# Nanobody replacements against a Helicobacter HMA domain-containing protein

Target, an HMA domain-containing protein from Helicobacter: MQITLSVEGMKCGKCVDKIEKFVGEIEGVQMIEVNLEHKNVKVEFENPANEAAIREAILDAGFEVL

Starting nanobody, numbered sequentially along the chain: QVQLQESGGGLVQPGGSLRLSCAASGFTFSDYPMYWVRQAPGEGREWVSVIGRYGDFDYYADSVKGRFTIARDNVKNTLYLLMDSLKSDDTAVYYCAASQSLTRTVDALDHWGQGTQVTVSS

Predicted structure:
């Protein structure tokens, strides 16, 4: 399963690290690609991970998901 | 040009400990999550561990959790794997690897070292 989410507030490499830390803790997440230039986060995942958990993790990291 | 050079492998008895090092050059080391991957004789590559760019998080394969510790030194551009409680099943070539994406799959890793042999035998 794969999603690409539009994320605001990502301005530097530390932001990438926070996204990776919070989303990477979700069981089932397999790959996280953060694109600062295009302001999106691509996540490949399997059960039990789901889109709602991924969105919540990004919000908890301190960023806005559109 | 990107270079990753592993060292510290060798022969060790079951229950023993070993520290692997990986010297990095040719890229901005602190911009990359860093990985250890291993390959036992006649088997596919197994993802072992990853450490985040700032060393503030790390993840491990279930097979090594609690026994192995990944660490990095961004001043020395060096990655480490501290292996404790080694078992015969840990016998493999160990590779240092890098990718800008955080991944638990070996296919997404962009840069690889040449590997160092670890042999656990009584």
């Amino acid at each position: 399963m794969q999603i690409t989410l539009s994320v605001e507030g990502m301005k530097c490499g530390k932001c990438v690290d926070k996204i990776e830390k919070f989303v990477g803790e979700i069981e089932g997440v397999q790959m996280i690609e953060v694109n600062l230039e295009h302001k999106n986060v691509k996540v490949e995942f399997e059960n039990p991970a789901n889109e709602a958990a991924i969105r919540e993790a990004i919000l908890d990291a301190g960023f806005e998901v559109l | 040009q990107v270079q990753l050079q592993e060292s510290g492998g060798g022969l060790v008895q079951p229950g023993g400990s070993l520290r692997l090092s990986c010297a990095a050059s040719g890229f901005t080391f602190s911009d990359y999550p860093m990985y250890w991957v291993r390959q036992a004789p006649g088997e596919g590559r197994e993802w072992v561990s990853v450490i985040g760019r700032y060393g503030d998080f790390d993840y491990y394969a279930d097979s090594v959790k609690g026994r192995f510790t990944i660490a990095r030194d961004n001043v020395k551009n060096t990655l480490y794997l501290l292996m404790d409680s080694l078992k015969s099943d840990d016998t493999a070539v160990y590779y240092c690897a890098a990718s800008q994406s955080l991944t638990r799959t070996v296919d997404a890793l962009d840069h690889w070292g040449q590997g160092t042999q670890v042999t656990v035998s009584s």

All structures and binding effects described here are computed, not measured.

## 1. Y54W and T103F

Problem: In the binder, Tyr54 of CDR2 rests against target Lys14 and Asp17, while Thr103 of CDR3 touches target Met31 and hydrogen-bonds to the Gln30 backbone. Can Y54W with T103F be regarded as beneficial for engaging the target?

Solution: No, the pair is predicted to be highly detrimental. No reliable bound arrangement emerges. Both side chains grow, so crowding is plausible, but this mutant cannot separate their effects.

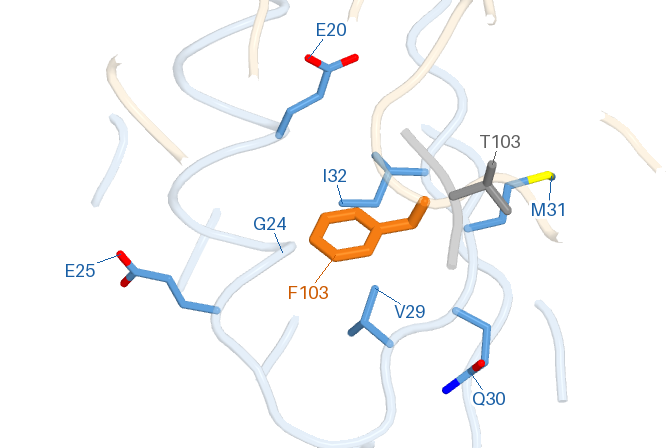
T103F laid onto the earlier design's pose, with the old side chain gray, the new one orange, and target residues including Gln30 and Met31 blue. These views use one predicted model apiece and draw its polar contacts as dashes; the text counts only contacts that most of the models share.

## 2. G52R and T105Q

Problem: Binder Gly52 in CDR2 only grazes target Asp17, as binder Thr105 in CDR3 does target Gln30. Would G52R with T105Q strengthen the binder's grip?

Solution: No, the predicted grip is far weaker than that of the running best, still the starting design. The complex is too uncertain to assign contacts. Arginine may not fit where glycine sits, although T105Q could also contribute.

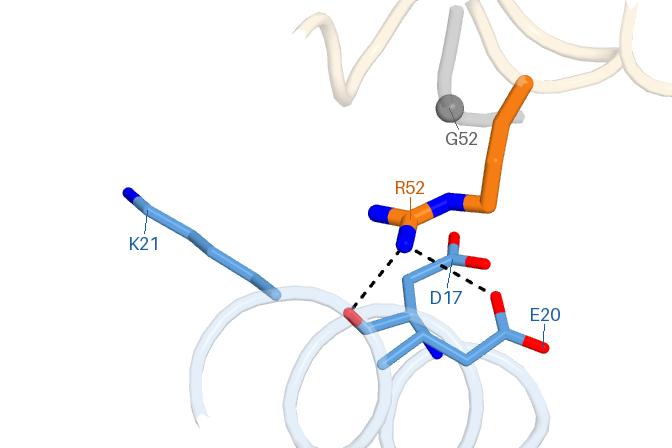
G52R beside target Asp17, Glu20 and Lys21.

## 3. S101A and A108E

Problem: In the binder's CDR3, Ser101 brushes the target strand from Met31 to Glu33, and Ala108 just reaches target Met31. Is the mutant with S101A and A108E predicted to bind more strongly?

Solution: No, it appears comparable, and neither replacement is kept. Binder Ala101 settles against target Met31 and Glu33, while binder Glu108 approaches the similarly charged target Glu44. A packing gain and a repulsion may cancel, or both may matter little.

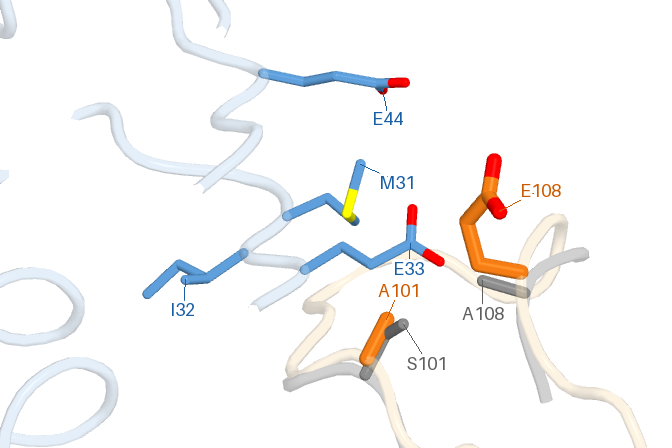
S101A and A108E with target Met31, Ile32, Glu33 and Glu44.

## 4. R53K and F57E

Problem: Binder Arg53 in CDR2 forms a salt bridge with Glu20 on the target helix, and binder Phe57 lies against target Glu20 and Lys21. Can R53K with F57E be considered beneficial?

Solution: No, the computed effect is severely detrimental. The binder finds no convincing placement. Glutamate at position 57 may repel target Glu20, and lysine may not reproduce arginine's broad hydrogen-bonding geometry.

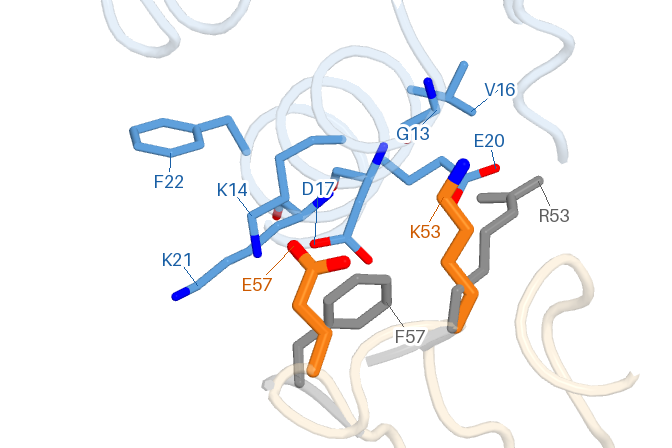
F57E and R53K laid onto the earlier design's pose, near target Asp17, Glu20 and Lys21.

## 5. D56K and L102N

Problem: Binder Asp56 in CDR2 sits near another acid, target Asp17. Binder Leu102 in CDR3 contacts target Glu20 and Ile32, pairing backbones with the latter. Would D56K with L102N tighten the hold on the target?

Solution: No, the hold is expected to weaken greatly. No trustworthy interface is modelled. Reversing the charge looks attractive, but losing leucine's nonpolar surface may outweigh it, or the lysine may itself be harmful.

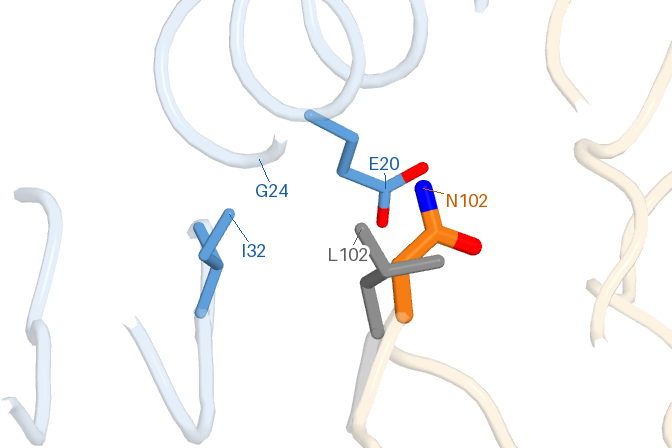
L102N laid onto the earlier design's pose, with target Glu20, Gly24 and Ile32.

## 6. Y54W

Problem: Y54W alone enlarges the binder ring that meets target Lys14 and Asp17, where a loop leads into the helix. Is this mutant predicted to bind more strongly?

Solution: No, it appears to bind more weakly. Its placement is uncertain, and the larger indole may fit this spot poorly. The steeper fall in mutant 1 suggests that T103F adds harm there.

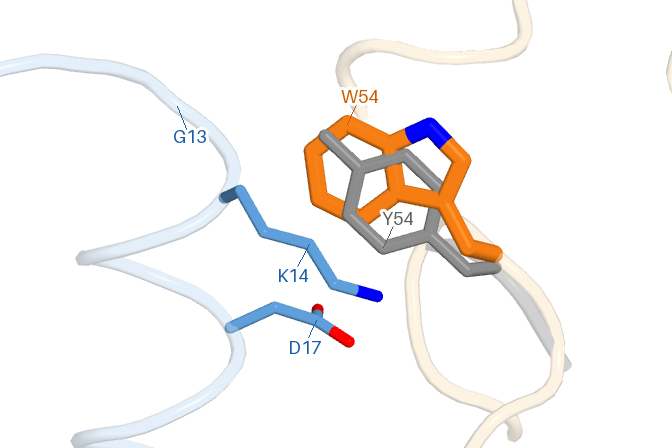
Y54W beside target Gly13, Lys14 and Asp17.

## 7. R104N and A108I

Problem: Binder Arg104 in CDR3 hydrogen-bonds to the backbones of target Gly24 and Val29, and its own backbone pairs with target Gln30. Binder Ala108 skims target Met31. Can R104N with A108I be regarded as beneficial?

Solution: No, the pair is predicted to be very detrimental. No dependable complex results. Asparagine is probably too short to reach arginine's backbone partners, though the bulkier isoleucine may share the blame.

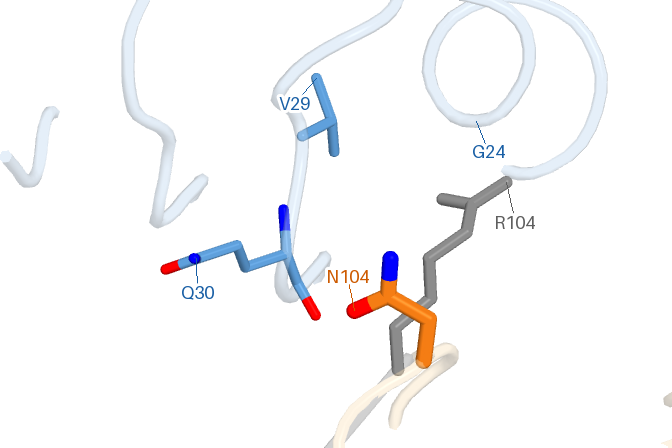
R104N with target Gly24, Val29 and Gln30.

## 8. P33I and Y59R

Problem: Binder Pro33 in CDR1 has marginal contact with target Glu20. Binder Tyr59 in CDR2 covers target Gly24 and Glu25 and hydrogen-bonds to the Lys21 and Glu25 backbones. Would P33I with Y59R strengthen the grip?

Solution: No, the modelled grip is much weaker. The binding geometry is unresolved. Removing proline may loosen CDR1, and a flexible, charged arginine may cover the helix less well than a ring.

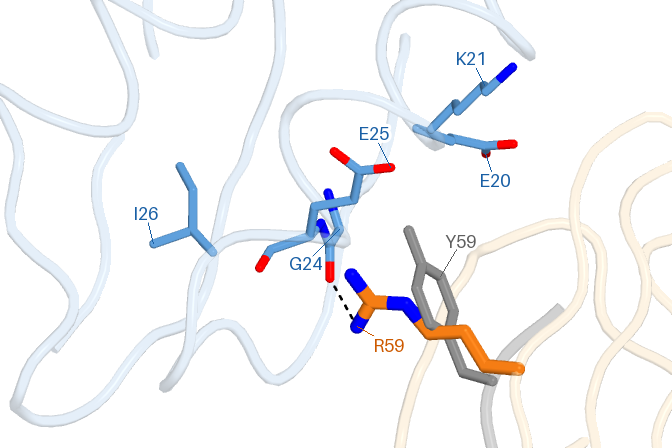
Y59R near target Lys21, Gly24 and Glu25.

## 9. F57Y and T105R

Problem: Binder Phe57 leans on target Glu20 and Lys21, while binder Thr105 hardly reaches target Gln30. Is the mutant with F57Y and T105R predicted to bind more strongly?

Solution: Yes, it appears to bind far more strongly and becomes the running best. Binder Tyr57 keeps the ring's contacts, extends to target Asp17 and hydrogen-bonds to target Glu20. Binder Arg105 forms a salt bridge with target Glu44. The binder's unchanged Arg53 also gains packing, a backbone hydrogen bond and a salt bridge with target Asp17. Both replacements seem to complement acidic surface, but neither can be credited alone.

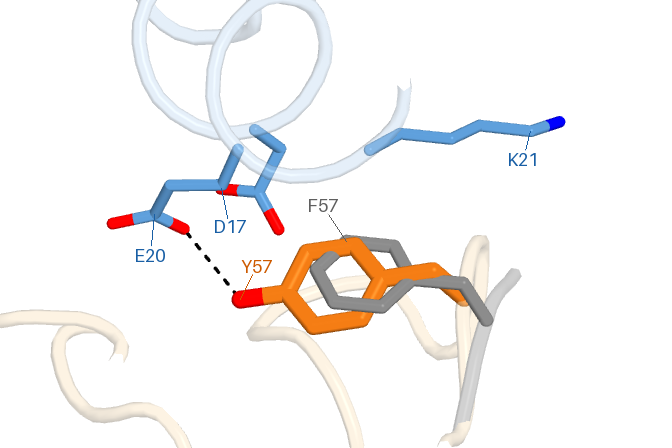
F57Y with target Asp17, Glu20 and Lys21.

## 10. R53Y and S101R

Problem: Binder Arg53 now forms salt bridges with target Asp17 and Glu20, and binder Ser101 lightly touches target Glu20, Ile32 and Glu33. Can R53Y with S101R be considered beneficial?

Solution: No, the prediction is strongly detrimental relative to the new running best. No credible bound position is found. Tyrosine cannot supply the positive charge those acids probably favor, and arginine at position 101 may crowd the interface.

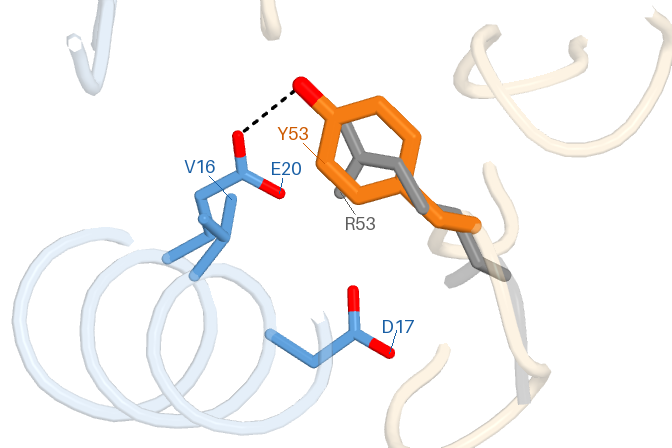
R53Y beside target Val16, Asp17 and Glu20.

## 11. D56Y

Problem: Binder Asp56 presses against target Asp17 despite their shared negative charge. Would D56Y strengthen the grip?

Solution: No, the predicted grip weakens sharply. The backbones of binder Tyr56 and Tyr54 gain hydrogen bonds to target Lys21 and Asp17, respectively. In CDR3, however, Arg104 loses its bond to target Gly24, and Ala108 leaves target Met31. The large ring may shift the whole binder, costing more than the relief of repulsion returns.

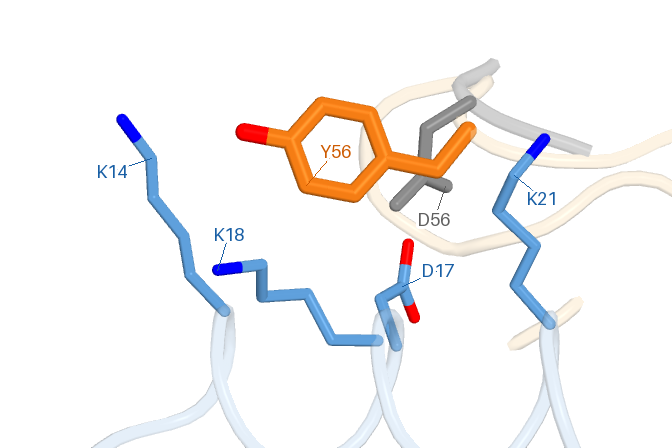
D56Y with target Lys14, Asp17, Lys18 and Lys21.

## 12. G52K and S101K

Problem: Binder Gly52 sits at the fringe of target Asp17, and binder Ser101 at the fringe of target Glu20, Ile32 and Glu33. Is the mutant with G52K and S101K predicted to bind more strongly?

Solution: No, it appears to bind far more weakly. Its contacts cannot be assigned reliably. Together with mutants 2 and 10, this hints that long, positive side chains lack room here, though neither position is tested alone.

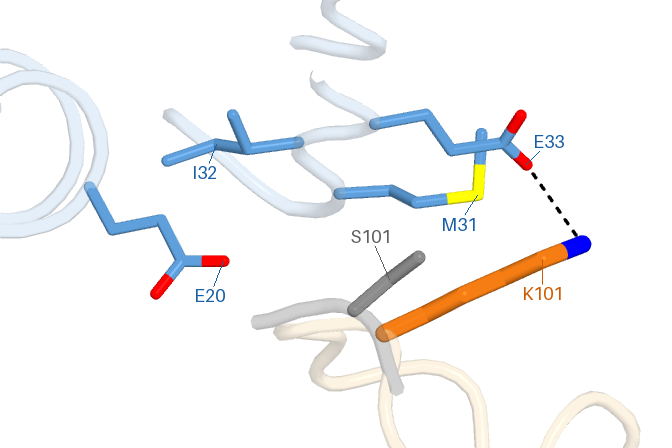
S101K near target Glu20, Met31, Ile32 and Glu33.

## 13. Y59D

Problem: Binder Tyr59 lies over Gly24 and Glu25 at the end of the target helix and hydrogen-bonds to the backbone there. Can Y59D be regarded as beneficial?

Solution: No, it is computed to be highly detrimental. The mutant has no well-defined binding mode. Aspartate probably sacrifices nonpolar coverage while bringing negative charge close to target Glu25.

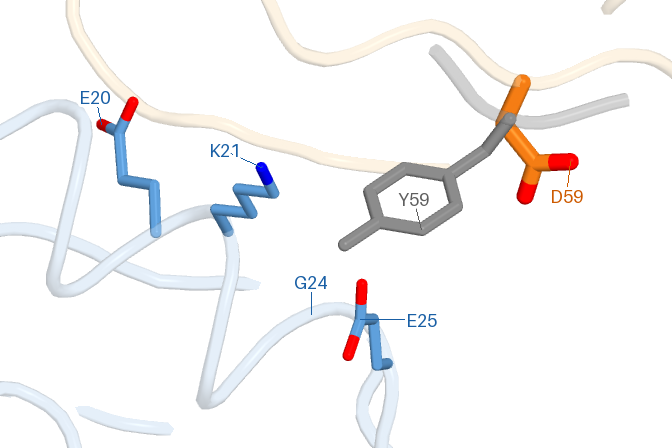
Y59D with target Glu20, Lys21, Gly24 and Glu25.

## 14. L102F

Problem: In the running best, binder Leu102 touches target Glu20 and pairs backbones with target Ile32. Would L102F strengthen the hold on the target?

Solution: Yes, it strengthens predicted binding and joins the running best. Binder Phe102 keeps the backbone pairing and contacts target Glu20, Gly24 and Ile32, so its ring likely fills the space between helix and strand more fully. Elsewhere, binder Tyr59 gains a hydrogen bond to target Glu25 and binder Arg105 meets target Gln30, while binder Thr103 loses contact with target Met31.

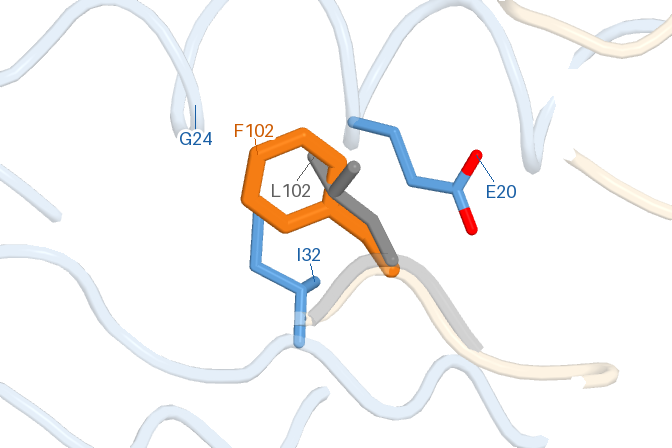
L102F beside target Glu20, Gly24 and Ile32.

## 15. T103V

Problem: Binder Thr103 hydrogen-bonds to the backbone of target Gln30, and T103V exchanges its hydroxyl for a methyl group. Is this mutant predicted to bind more strongly?

Solution: No, it appears to bind much more weakly. Binder Val103 touches target Met31 but cannot make the hydrogen bond. Binder Tyr59 and Arg104 lose their bonds to the backbones of target Glu25 and Val29, respectively, although the binder's Tyr54 backbone gains one to target Asp17. Since size hardly changes, the hydroxyl probably helps align CDR3 with the strand.

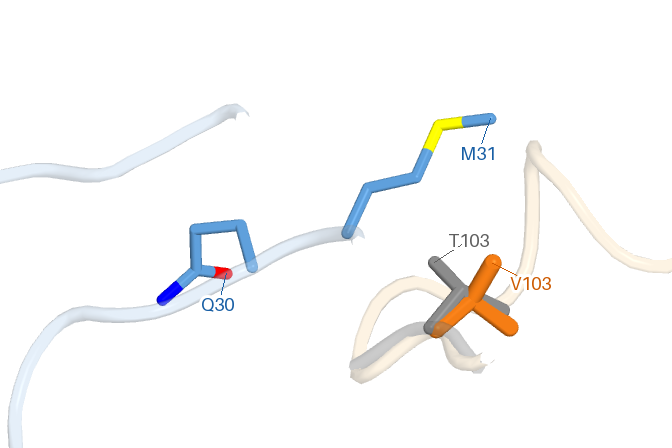
T103V with target Gln30 and Met31.

## 16. Y59I and S99A

Problem: Binder Tyr59 covers target Gly24 and Glu25 and hydrogen-bonds to Lys21 and Glu25. Binder Ser99 in CDR3 has no persistent target contact. Can Y59I with S99A be considered beneficial?

Solution: Yes, the pair is predicted to be beneficial, and both enter the running best. Binder Ile59 keeps the packing without tyrosine's hydrogen bonds, and the backbone of binder Phe102 gains a bond to target Glu20. Nonpolar coverage may therefore be what matters at position 59. Binder Ala99 remains off the target but could influence loop shape, so the credit cannot be divided.

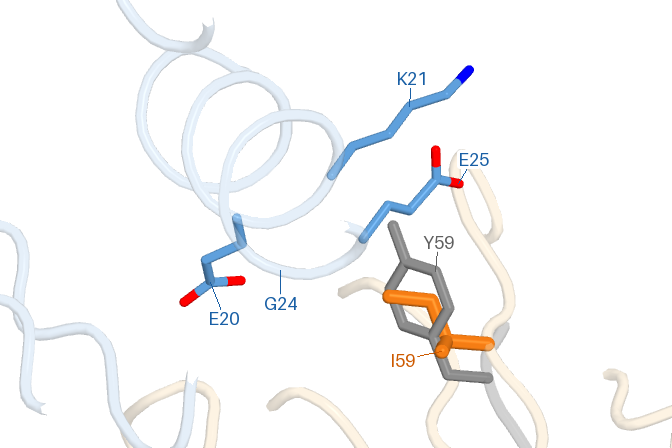
Y59I near target Glu20, Lys21, Gly24 and Glu25.

## 17. Y57M

Problem: Binder Tyr57 lies along target Asp17, Glu20 and Lys21, hydrogen-bonding to Glu20. Would Y57M strengthen the grip?

Solution: No, the expected grip weakens. Binder Met57 touches the same residues without the hydrogen bond. The backbones of binder Gly55 and Asp56 gain bonds to target Asp17, but binder Arg53 loses its packing and salt bridge there. Binder Tyr54 also loses its bond to target Gly13, while binder Phe102 picks up target Met31. As in mutant 9, tyrosine seems to help organize CDR2 around the helix's acids.

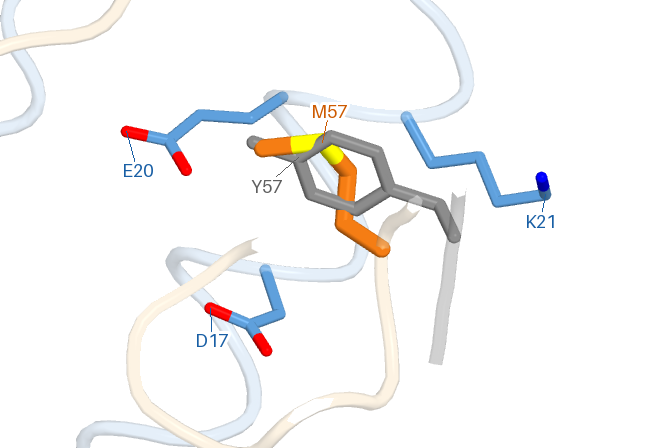
Y57M with target Asp17, Glu20 and Lys21.

## 18. T28P

Problem: Binder Thr28 in CDR1 makes no lasting contact with the target. Is the T28P mutant predicted to bind more strongly?

Solution: No, it appears comparable, and the running best stands. Proline also stays clear of the target, which probably explains the indifference.

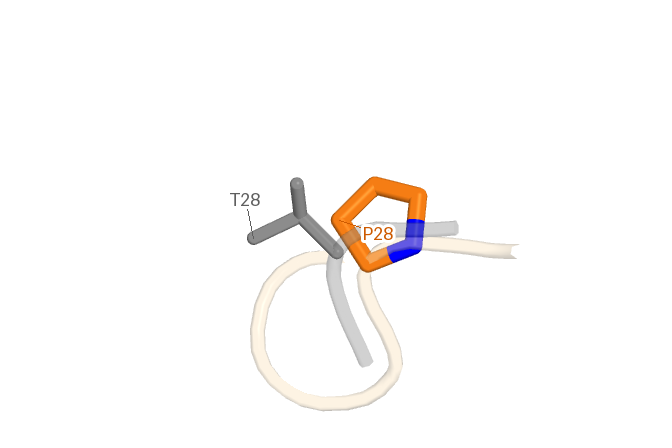
T28P, with no target residue close enough to be drawn.

## What this target wants from a binder

The overall best is mutant 16, which carries F57Y, Y59I, S99A, L102F and T105R. It is predicted to bind far better than the start, with a confidently modelled interface.

Final sequence: QVQLQESGGGLVQPGGSLRLSCAASGFTFSDYPMYWVRQAPGEGREWVSVIGRYGDYDIYADSVKGRFTIARDNVKNTLYLLMDSLKSDDTAVYYCAAAQSFTRRVDALDHWGQGTQVTVSS

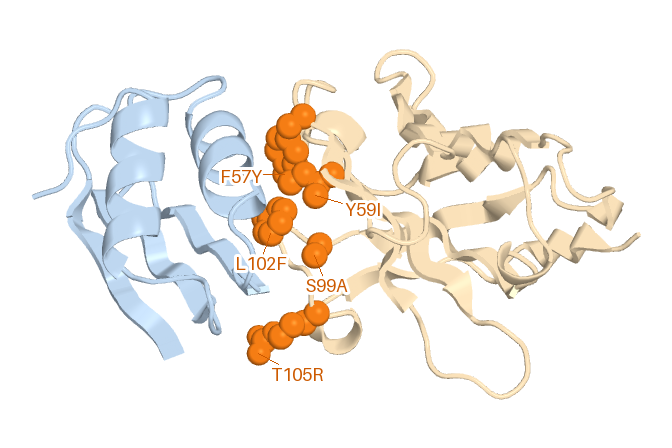
The whole final complex, with the target pale blue, the binder pale orange and the side chains that differ from the start as orange spheres.

Along the target helix, the predictions favor a CDR2 that meets target Asp17 and Glu20 with positive charge and hydrogen-bond donors: arginine at binder position 53 and tyrosine at 57. They prefer tyrosine to tryptophan at 54, and a nonpolar side chain such as isoleucine at 59, over target Gly24 and Glu25.

Along the target strand, they favor a CDR3 that bonds to exposed backbone. This means phenylalanine at binder position 102 between helix and strand, threonine's hydroxyl at 103 and arginine's reach at 104. Arginine at 105 adds a salt bridge to target Glu44. Support for all these arginines comes from modelled contacts and paired replacements only.

The predictions disfavor aspartate at binder position 59, tyrosine at 56, methionine at 57 and valine at 103. With less certainty, they argue against long, positive side chains at 52 and 101, glutamate at 57, arginine at 59 and asparagine at 102. Matching the target's charges appears to help only where packing and backbone hydrogen bonds survive.